Q: The target is the UPF0102 protein E2O74_06780 from a Chloroflexota bacterium: MTSHLTPRELGTHGERLAEEHLVGLGYRILDRNWRWQKGELDLVAEQGDEVVFVEVKTRRSQTYGPPEESITRAKRDKLIQTAYAYLGSANRQDVHWRIDVVAIDMERDGTVIRLEHIVSAVEGD

The starting minibinder is: QDAIEFIREVLSGDSKDEKYREFLNFETEDPELERLFGYLIEALFRIIRNKDDPEKYKKYKEKAIKVIKKILANPDLPPEYREVLEELLKALQ

Predicted complex (target, then binder):
């Protein structure tokens, strides 16, 4: 009778929740799961004239150990590289942009415990 | 302004000129070339973004020139990218 989401399903659910959060704040969603040969972007949004790349991190139910909240340097560099690839492909060389993190703690059934939106987790231009 | 228009074309993912599309999507297993191309792409974007700020424009232009020269000096650079790099260098100087 109990239903548990797989890690993949939790990730997909977390991305939907992050999108709903951004839309609720007035952001416009430009792309989802955008890919190129060297990387991917979870969400691409627009706030006013600024392009916002959003990395979605999901963490299921509390486990022993400290939470991992920051983006590693390697992931940061990859996100920046992929952001520039997106801006080039969209012919948007003049825009301001940033990278946000939306971190979501969920129970195994998908119940949201906490959603934290970290604006400019990585500064853009 | 002619330099800015050229840089926009080089950075355009939908350019009608295949050599520019290939340049933006440059792939290499050489870690130094990959790093240098990343620096160049960033510098070119910052030139466009700062076209109306003379101090920052000059800064990123000088950085792009230095990076292009380092890439051109790399013997492992595939020859098909050399033309675009030389055009960029000429446009920036």
């Amino acid at each position: 009778m109990t239903s548990h989401l797989t890690p993949r399903e939790l990730g997909t659910h977390g991305e939907r929740l992050a999108e709903e959060h951004l839309v609720g704040l007035g952001y416009r969603i430009l792309d989802r799961n955008w890919r190129w040969q060297k990387g991917e972007l979870d969400l691409v949004a627009e706030q006013g004239d600024e392009v916002v790349f959003v990395e979605v991190k999901t963490r299921r139910s509390q486990t022993y150990g400290p939470p991992e909240e920051s983006i590693t340097r390697a992931k940061r560099d990859k996100l920046i590289q992929t952001a520039y690839a997106y801006l080039g492909s969209a012919n948007r060389q003049d825009v301001h942009w940033r990278i946000d993190v939306v971190a979501i703690d969920m129970e195994r059934d998908g119940t949201v415990i906490r959603l934290e939106h970290i604006v400019s987790a990585v500064e853009g231009d | 302004q002619d330099a800015i228009e050229f840089i926009r074309e080089v950075l355009s993912g939908d350019s009608k000129d295949e050599k520019y599309r290939e340049f933006l999507n440059f792939e290499t297993e050489d870690p130094e070339l990959e790093r240098l191309f990343g620096y160049l792409i960033e510098a070119l974007f910052r030139i466009i973004r700062n076209k109306d700020d003379p101090e920052k424009y000059k800064k990123y232009k000088e950085k792009a020139i230095k990076v292009i020269k380092k890439i051109l000096a790399n013997p492992d650079l595939p020859p098909e990218y050399r033309e675009v790099l030389e055009e960029l260098l000429k446009a920036l100087q």

How does it sit?

A: Binder Phe45, on helix 3, rests on target Tyr84, Leu87 and Gln93. Binder Arg8, Arg46 and Arg49 reach target Asp94 or Asp125, and a binder loop meets target Gln37 and Lys38. All structures and binding outcomes here are computed, not measured. Edits always name binder residues, and the baseline is the best design so far.

Q: Take asparagine 25 to glycine, glutamate 27 to glutamine, isoleucine 41 to lysine and arginine 46 to glycine. Asn25 and Glu27 hydrogen-bond to target Gln37, Ile41 grazes Tyr84, and Arg46 pairs with Asp125. Should I expect binding to change?

A: Predicted binding stays about level, so the baseline stands. Those polar links disappear while Lys41 settles against target Tyr84, perhaps compensating.

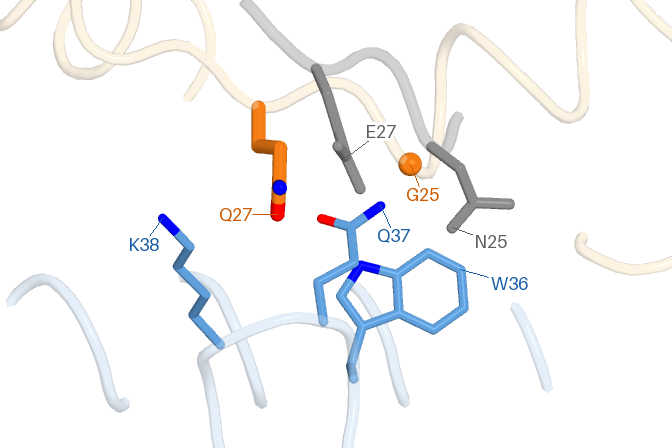
Glutamate 27 to glutamine and asparagine 25 to glycine near target Trp36, Gln37 and Lys38, with old side chains gray, new ones orange and target residues blue. Dashes in these pictures mark polar contacts in a single prediction; some don't hold up in repeat predictions, and the text doesn't count them.

Q: Do phenylalanine 45 to tyrosine and isoleucine 48 to lysine, both at residues touching target Gln93, make it stickier?

A: It is predicted to be far less sticky, with no reliable placement. Added polarity may suit this packed patch poorly.

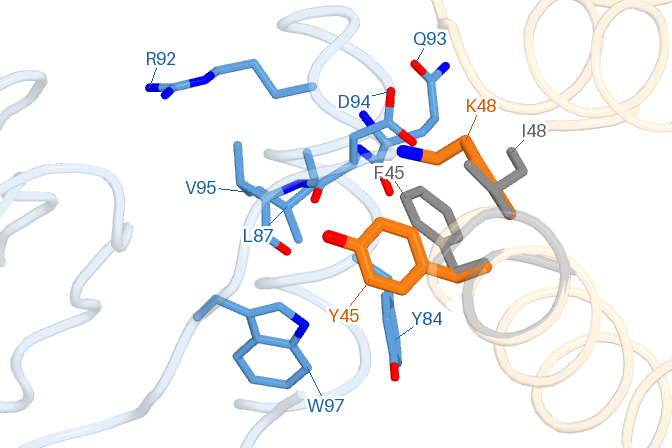
Phenylalanine 45 to tyrosine and isoleucine 48 to lysine, overlaid on the earlier pose by target Tyr84, Leu87 and Gln93.

Q: Ser12 brushes target Gly88, Asn91 and Gln93, and Phe26's backbone bonds to Lys38. Do serine 12 to asparagine and phenylalanine 26 to serine compromise binding?

A: Yes, severely, in the prediction. No trustworthy pose emerges; possibly the ring braces the binder's loop.

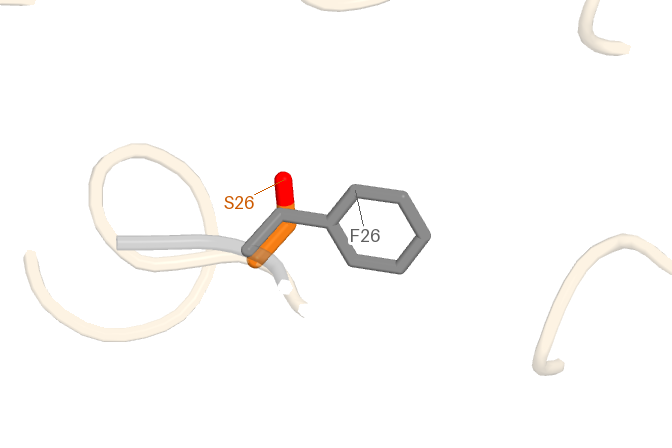
Phenylalanine 26 to serine, overlaid on the earlier pose, with no target residue near enough to draw.

Q: How would glutamate 5 to serine, glutamate 27 to asparagine, isoleucine 41 to arginine and isoleucine 48 to arginine fare? Glu5 lacks steady contact; the others meet target Gln37, Tyr84 and Gln93, respectively.

A: Likely worse than the baseline, with an uncertain pose. Position 48 again gains a charge, though any edit could be responsible.

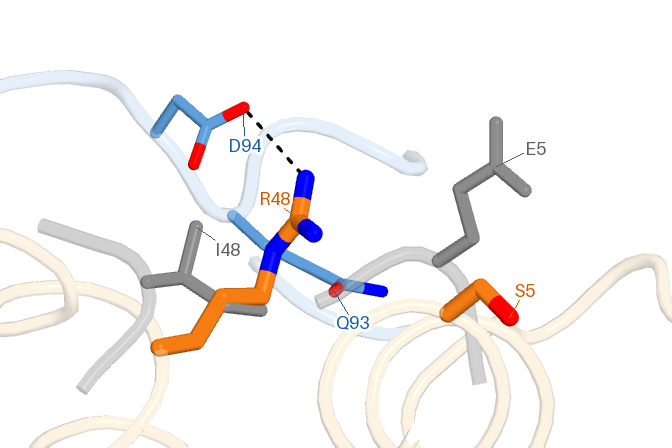
Isoleucine 48 to arginine and glutamate 5 to serine, with target Gln93 and Asp94.

Q: Would glutamate 9 to aspartate, phenylalanine 26 to tryptophan, glutamate 27 to valine and leucine 88 to isoleucine loosen its grip? Only Phe26 and Glu27 engage the target, at Lys38 and Gln37.

A: Yes, the predicted grip loosens. Without a dependable pose, the cause stays open.

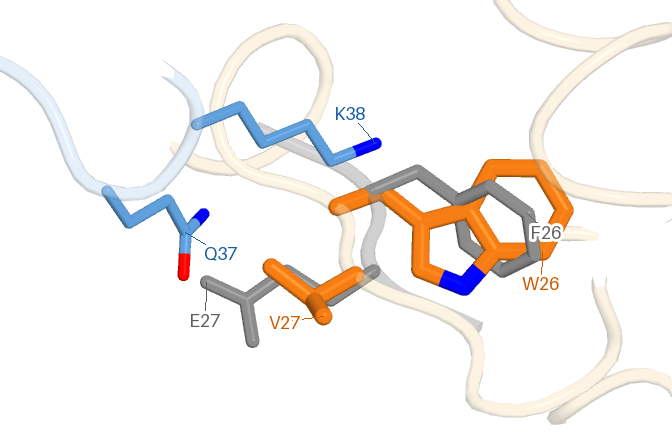
Glutamate 27 to valine and phenylalanine 26 to tryptophan beside target Gln37 and Lys38.

Q: Gly13 bonds backbone to backbone with target Gly88, Glu34 skims Lys38 and Gln81, and Ile41 skims Tyr84. Should I expect a change from glycine 13 to lysine, glutamate 34 to alanine and isoleucine 41 to valine?

A: Yes, a large predicted gain, making this the baseline. Lys13 lies against target Ser89, Ala34 grazes Gln37, and Val41 meets Trp36. Binder Asp14, Leu24 and Phe26 gain hydrogen bonds to target Asn91, Trp36 and Gln37. Some contacts go, including Arg46's salt bridge, so the binder probably reseats more favorably.

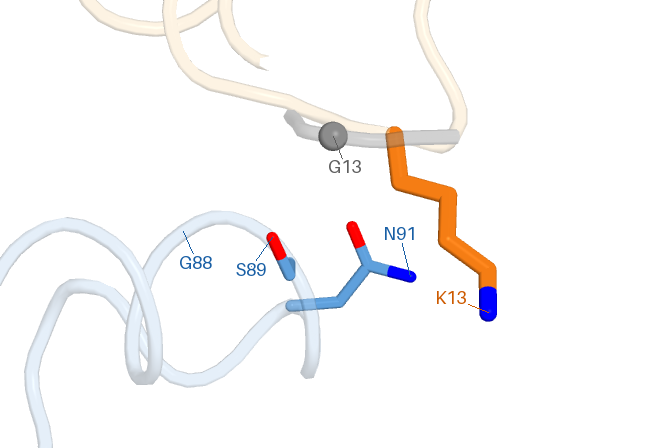
Glycine 13 to lysine near target Gly88, Ser89 and Asn91.

Q: Do arginine 8 to tryptophan and phenylalanine 45 to glycine make it stickier? Arg8 holds target Gln93 and Asp94; Phe45 covers Tyr84, Leu87, Gly88 and Gln93.

A: No, predicted binding falls sharply and the placement becomes unreliable. Tryptophan cannot form the salt bridge, and glycine probably leaves a cavity.

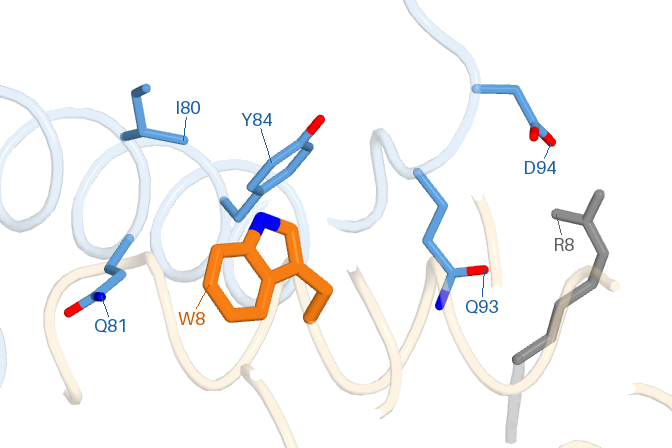
Arginine 8 to tryptophan, overlaid on the earlier pose, with target Tyr84, Gln93 and Asp94.

Q: Glu27 now only brushes target Gln37, and Lys58 has no lasting contact. Do glutamate 27 to proline and lysine 58 to arginine compromise binding?

A: No, predicted binding improves, and both carry forward. Neither new residue steadily touches the target, so contacts don't explain it. Proline may stiffen the loop.

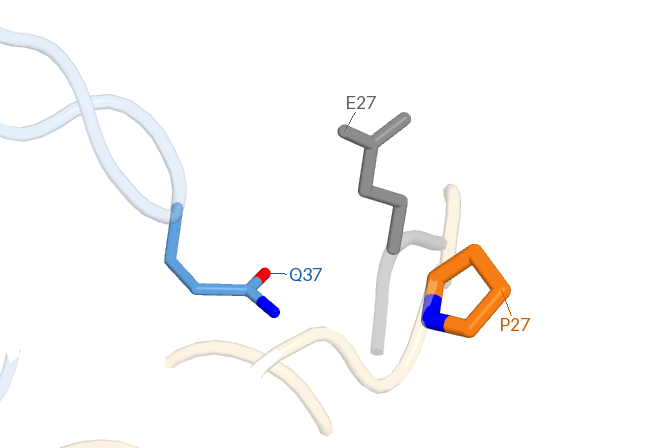
Glutamate 27 to proline near target Gln37.

Q: How would aspartate 2 to serine, isoleucine 4 to valine and tyrosine 39 to glutamate fare? Only Tyr39 engages the target, packing against and hydrogen-bonding to Asp77.

A: Likely far worse. Glu39 lets go, and binder Arg8 and Leu24 lose hydrogen bonds to target Gln93 and Trp36. New contacts elsewhere suggest a shifted pose, with no single edit clearly responsible.

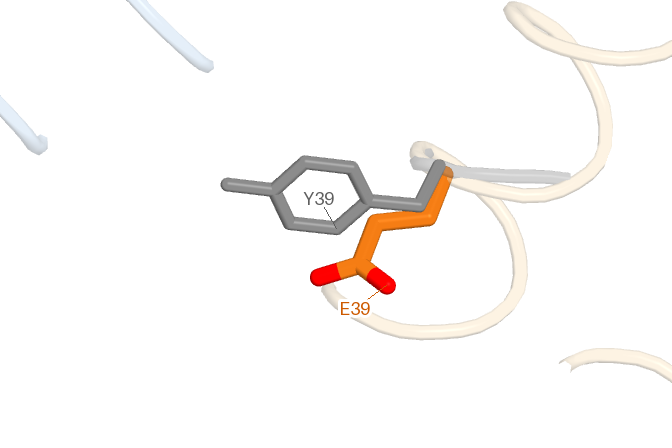
Tyrosine 39 to glutamate, with the old binder overlaid on the new pose and no target residue near enough to draw.

Q: Would lysine 13 to methionine, phenylalanine 45 to methionine and isoleucine 48 to threonine loosen its grip? Lys13 touches target Ser89, Phe45 covers Tyr84, Gly88 and Gln93, and Ile48 skims Gln93 and Asp94.

A: Yes, greatly, by prediction, leaving no convincing pose. Flexible methionine may be a poor substitute for Phe45's flat ring.

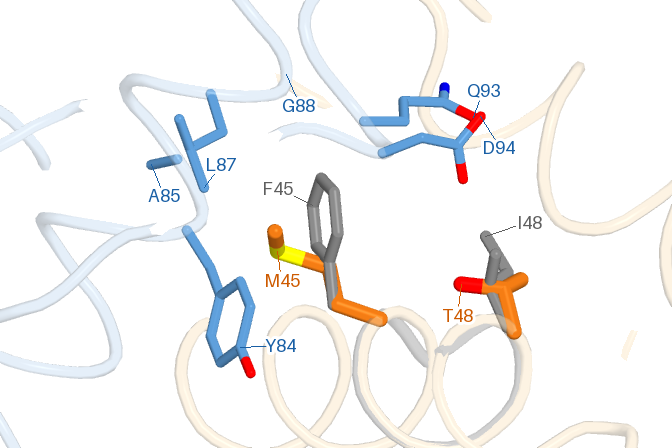
Phenylalanine 45 to methionine and isoleucine 48 to threonine, overlaid on the earlier pose by target Tyr84, Gly88 and Gln93.

Q: Asp14 bonds to target Asn91, Ala34 grazes Gln37 and Lys78, and Phe37 and Val41 press on Trp36. Should I expect a change from aspartate 14 to alanine, alanine 34 to serine, phenylalanine 37 to methionine and valine 41 to methionine?

A: Yes, a large predicted loss, with the pose unresolved. Alanine lacks Asp14's bonding group, and the methionines may fit target Trp36 badly.

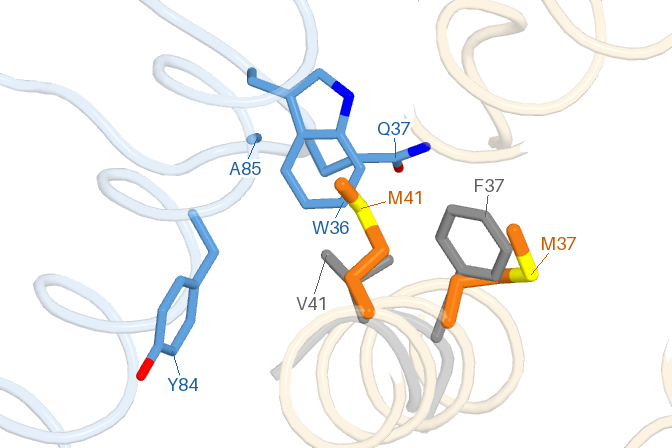
Valine 41 to methionine and phenylalanine 37 to methionine near target Trp36, Gln37 and Tyr84.

Q: Do phenylalanine 26 to tryptophan, proline 31 to aspartate, arginine 35 to glutamate and tyrosine 81 to glutamine make it stickier? Only Phe26 makes steady contact, through its backbone to target Gln37.

A: Yes, it is predicted to be stickier and becomes the baseline. Trp26 keeps that bond, binder Thr28 also bonds to target Gln37, and Asp31 forms a salt bridge with Lys38. That charge pairing plausibly helps. Trp26 also appeared in a losing variant, so its own effect is unclear.

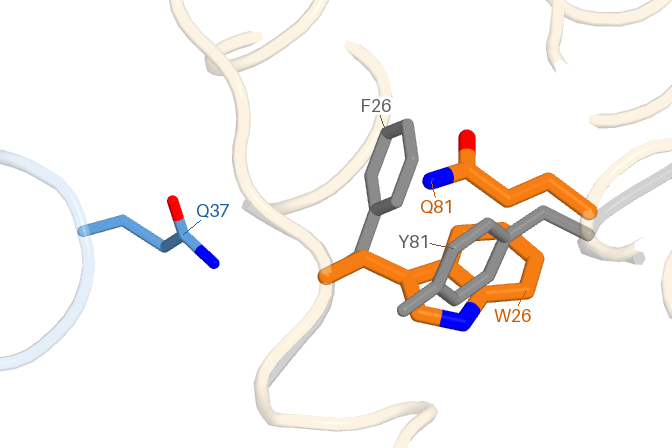
Phenylalanine 26 to tryptophan and tyrosine 81 to glutamine, with target Gln37.

Q: Do leucine 24 to glutamine and valine 41 to phenylalanine compromise binding? Both residues contact target Trp36, and Leu24 also rests on Gly88.

A: Yes, the predicted loss is large. Both still reach target Trp36, but Gln24 leaves Gly88, and binder Phe37 loses Trp36. The bulkier residue 41 may crowd its neighbors.

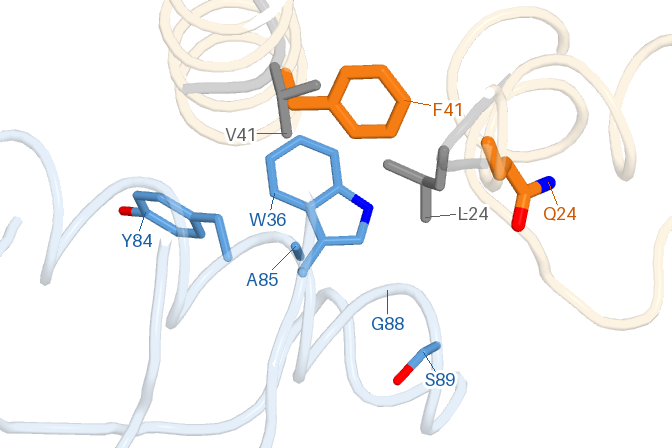
Leucine 24 to glutamine and valine 41 to phenylalanine by target Trp36, Tyr84 and Gly88.

Q: Glu42 lies along target Ile80, Gln81 and Tyr84. Arg49 touches Tyr84 and Asp94, bonds to the Gln93 and Val95 backbone, and pairs with Asp125. How would glutamate 42 to phenylalanine and arginine 49 to glutamine fare?

A: Likely far worse. Phe42 keeps the same partners, but Gln49 reaches only target Tyr84. Losing arginine's length and charge probably matters.

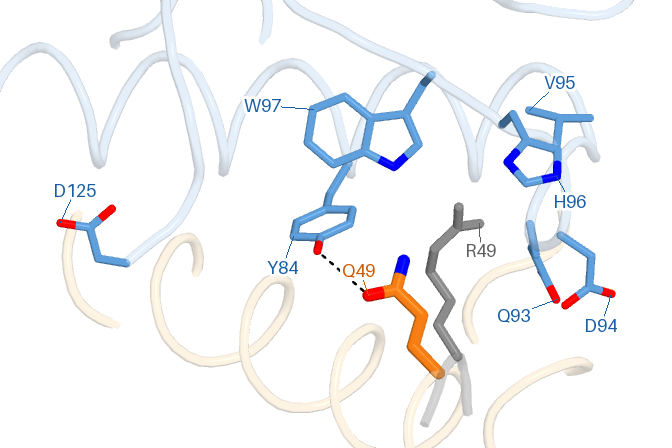
Arginine 49 to glutamine near target Tyr84, Gln93, Val95 and Asp125.

Q: Would glutamate 9 to aspartate, tyrosine 39 to glutamate and lysine 66 to glutamate loosen its grip? Only Tyr39 holds the target, at Asp77.

A: No, the predicted grip is about equal, and the baseline stays. Glu39 merely brushes target Gln81, and binder Arg46 loses its salt bridge to Glu123. Tyr39 seems dispensable here, which cautions against blaming it alone for the earlier loss.

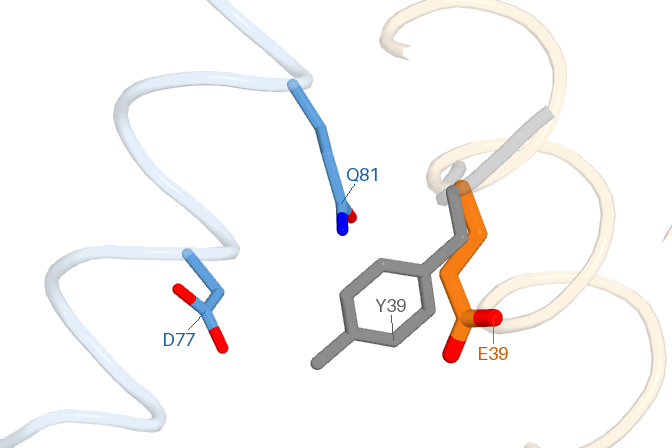
Tyrosine 39 to glutamate near target Asp77 and Gln81.

Q: Should I expect a change from arginine 8 to glycine, leucine 24 to phenylalanine, tyrosine 39 to serine and arginine 49 to isoleucine? The arginines hold target Gln93, Asp94 and Asp125, Leu24 meets Trp36 and Gly88, and Tyr39 meets Asp77.

A: Yes, predicted binding is much worse, without a credible pose. Removing both positive charges from an acidic patch is a plausible cause.

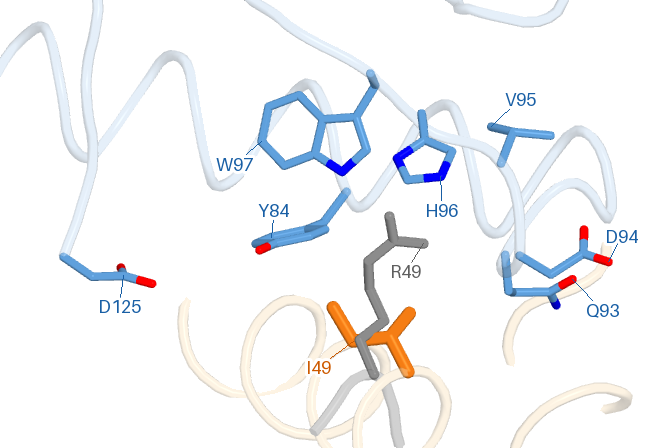
Arginine 49 to isoleucine near target Gln93, Asp94 and Asp125.

Q: Do phenylalanine 37 to proline and glutamate 42 to isoleucine make it stickier? Phe37 covers target Trp36 and Gln37; Glu42 spans Ile80, Gln81 and Tyr84.

A: No, far less sticky in the prediction. Pro37 only grazes target Lys38, Ile42 loses Tyr84, and binder Val41 leaves Trp36. Proline may distort helix 3.

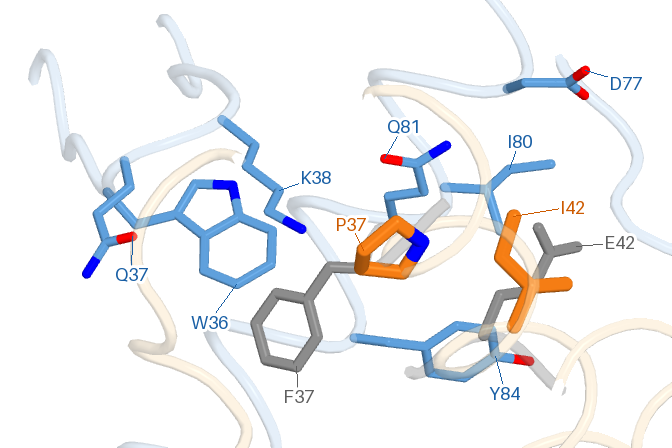
Phenylalanine 37 to proline and glutamate 42 to isoleucine near target Trp36, Gln81 and Tyr84.

Q: Which design comes out best?

A: The one carrying Lys13, Trp26, Pro27, Asp31, Ala34, Glu35, Val41, Arg58 and Gln81. It is predicted to bind far better than the start, with a confidently modelled interface: QDAIEFIREVLSKDSKDEKYREFLNWPTEDDELAELFGYLVEALFRIIRNKDDPEKYRKYKEKAIKVIKKILANPDLPPEQREVLEELLKALQ

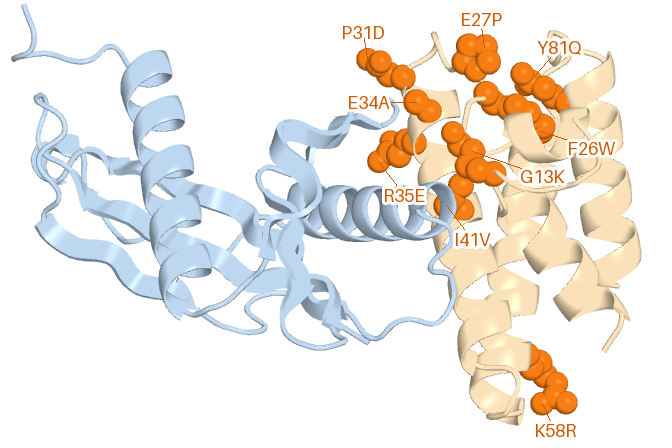
The final complex, target pale blue and binder pale orange, with side chains that differ from the start as orange spheres.

Q: What does this target want from a binder?

A: The predictions favor hydrophobic packing flanked by matched charges. Binder Phe45 covers target Tyr84, with Glu42 and Ile48 nearby, while Phe37 and compact Val41 meet target Trp36. Arginines at binder positions 8 and 49 serve target Gln93, Asp94 and Asp125, and binder Asp31 complements target Lys38. Binder loop residues 14, 24, 26 and 28 supply hydrogen bonds to target Asn91, Trp36 and Gln37.

The predictions disfavor replacing Phe37, Phe45, Leu24 or those arginines, putting polar residues at 48, or putting methionine or phenylalanine at 41. Every variant combines edits, so each preference is an inference.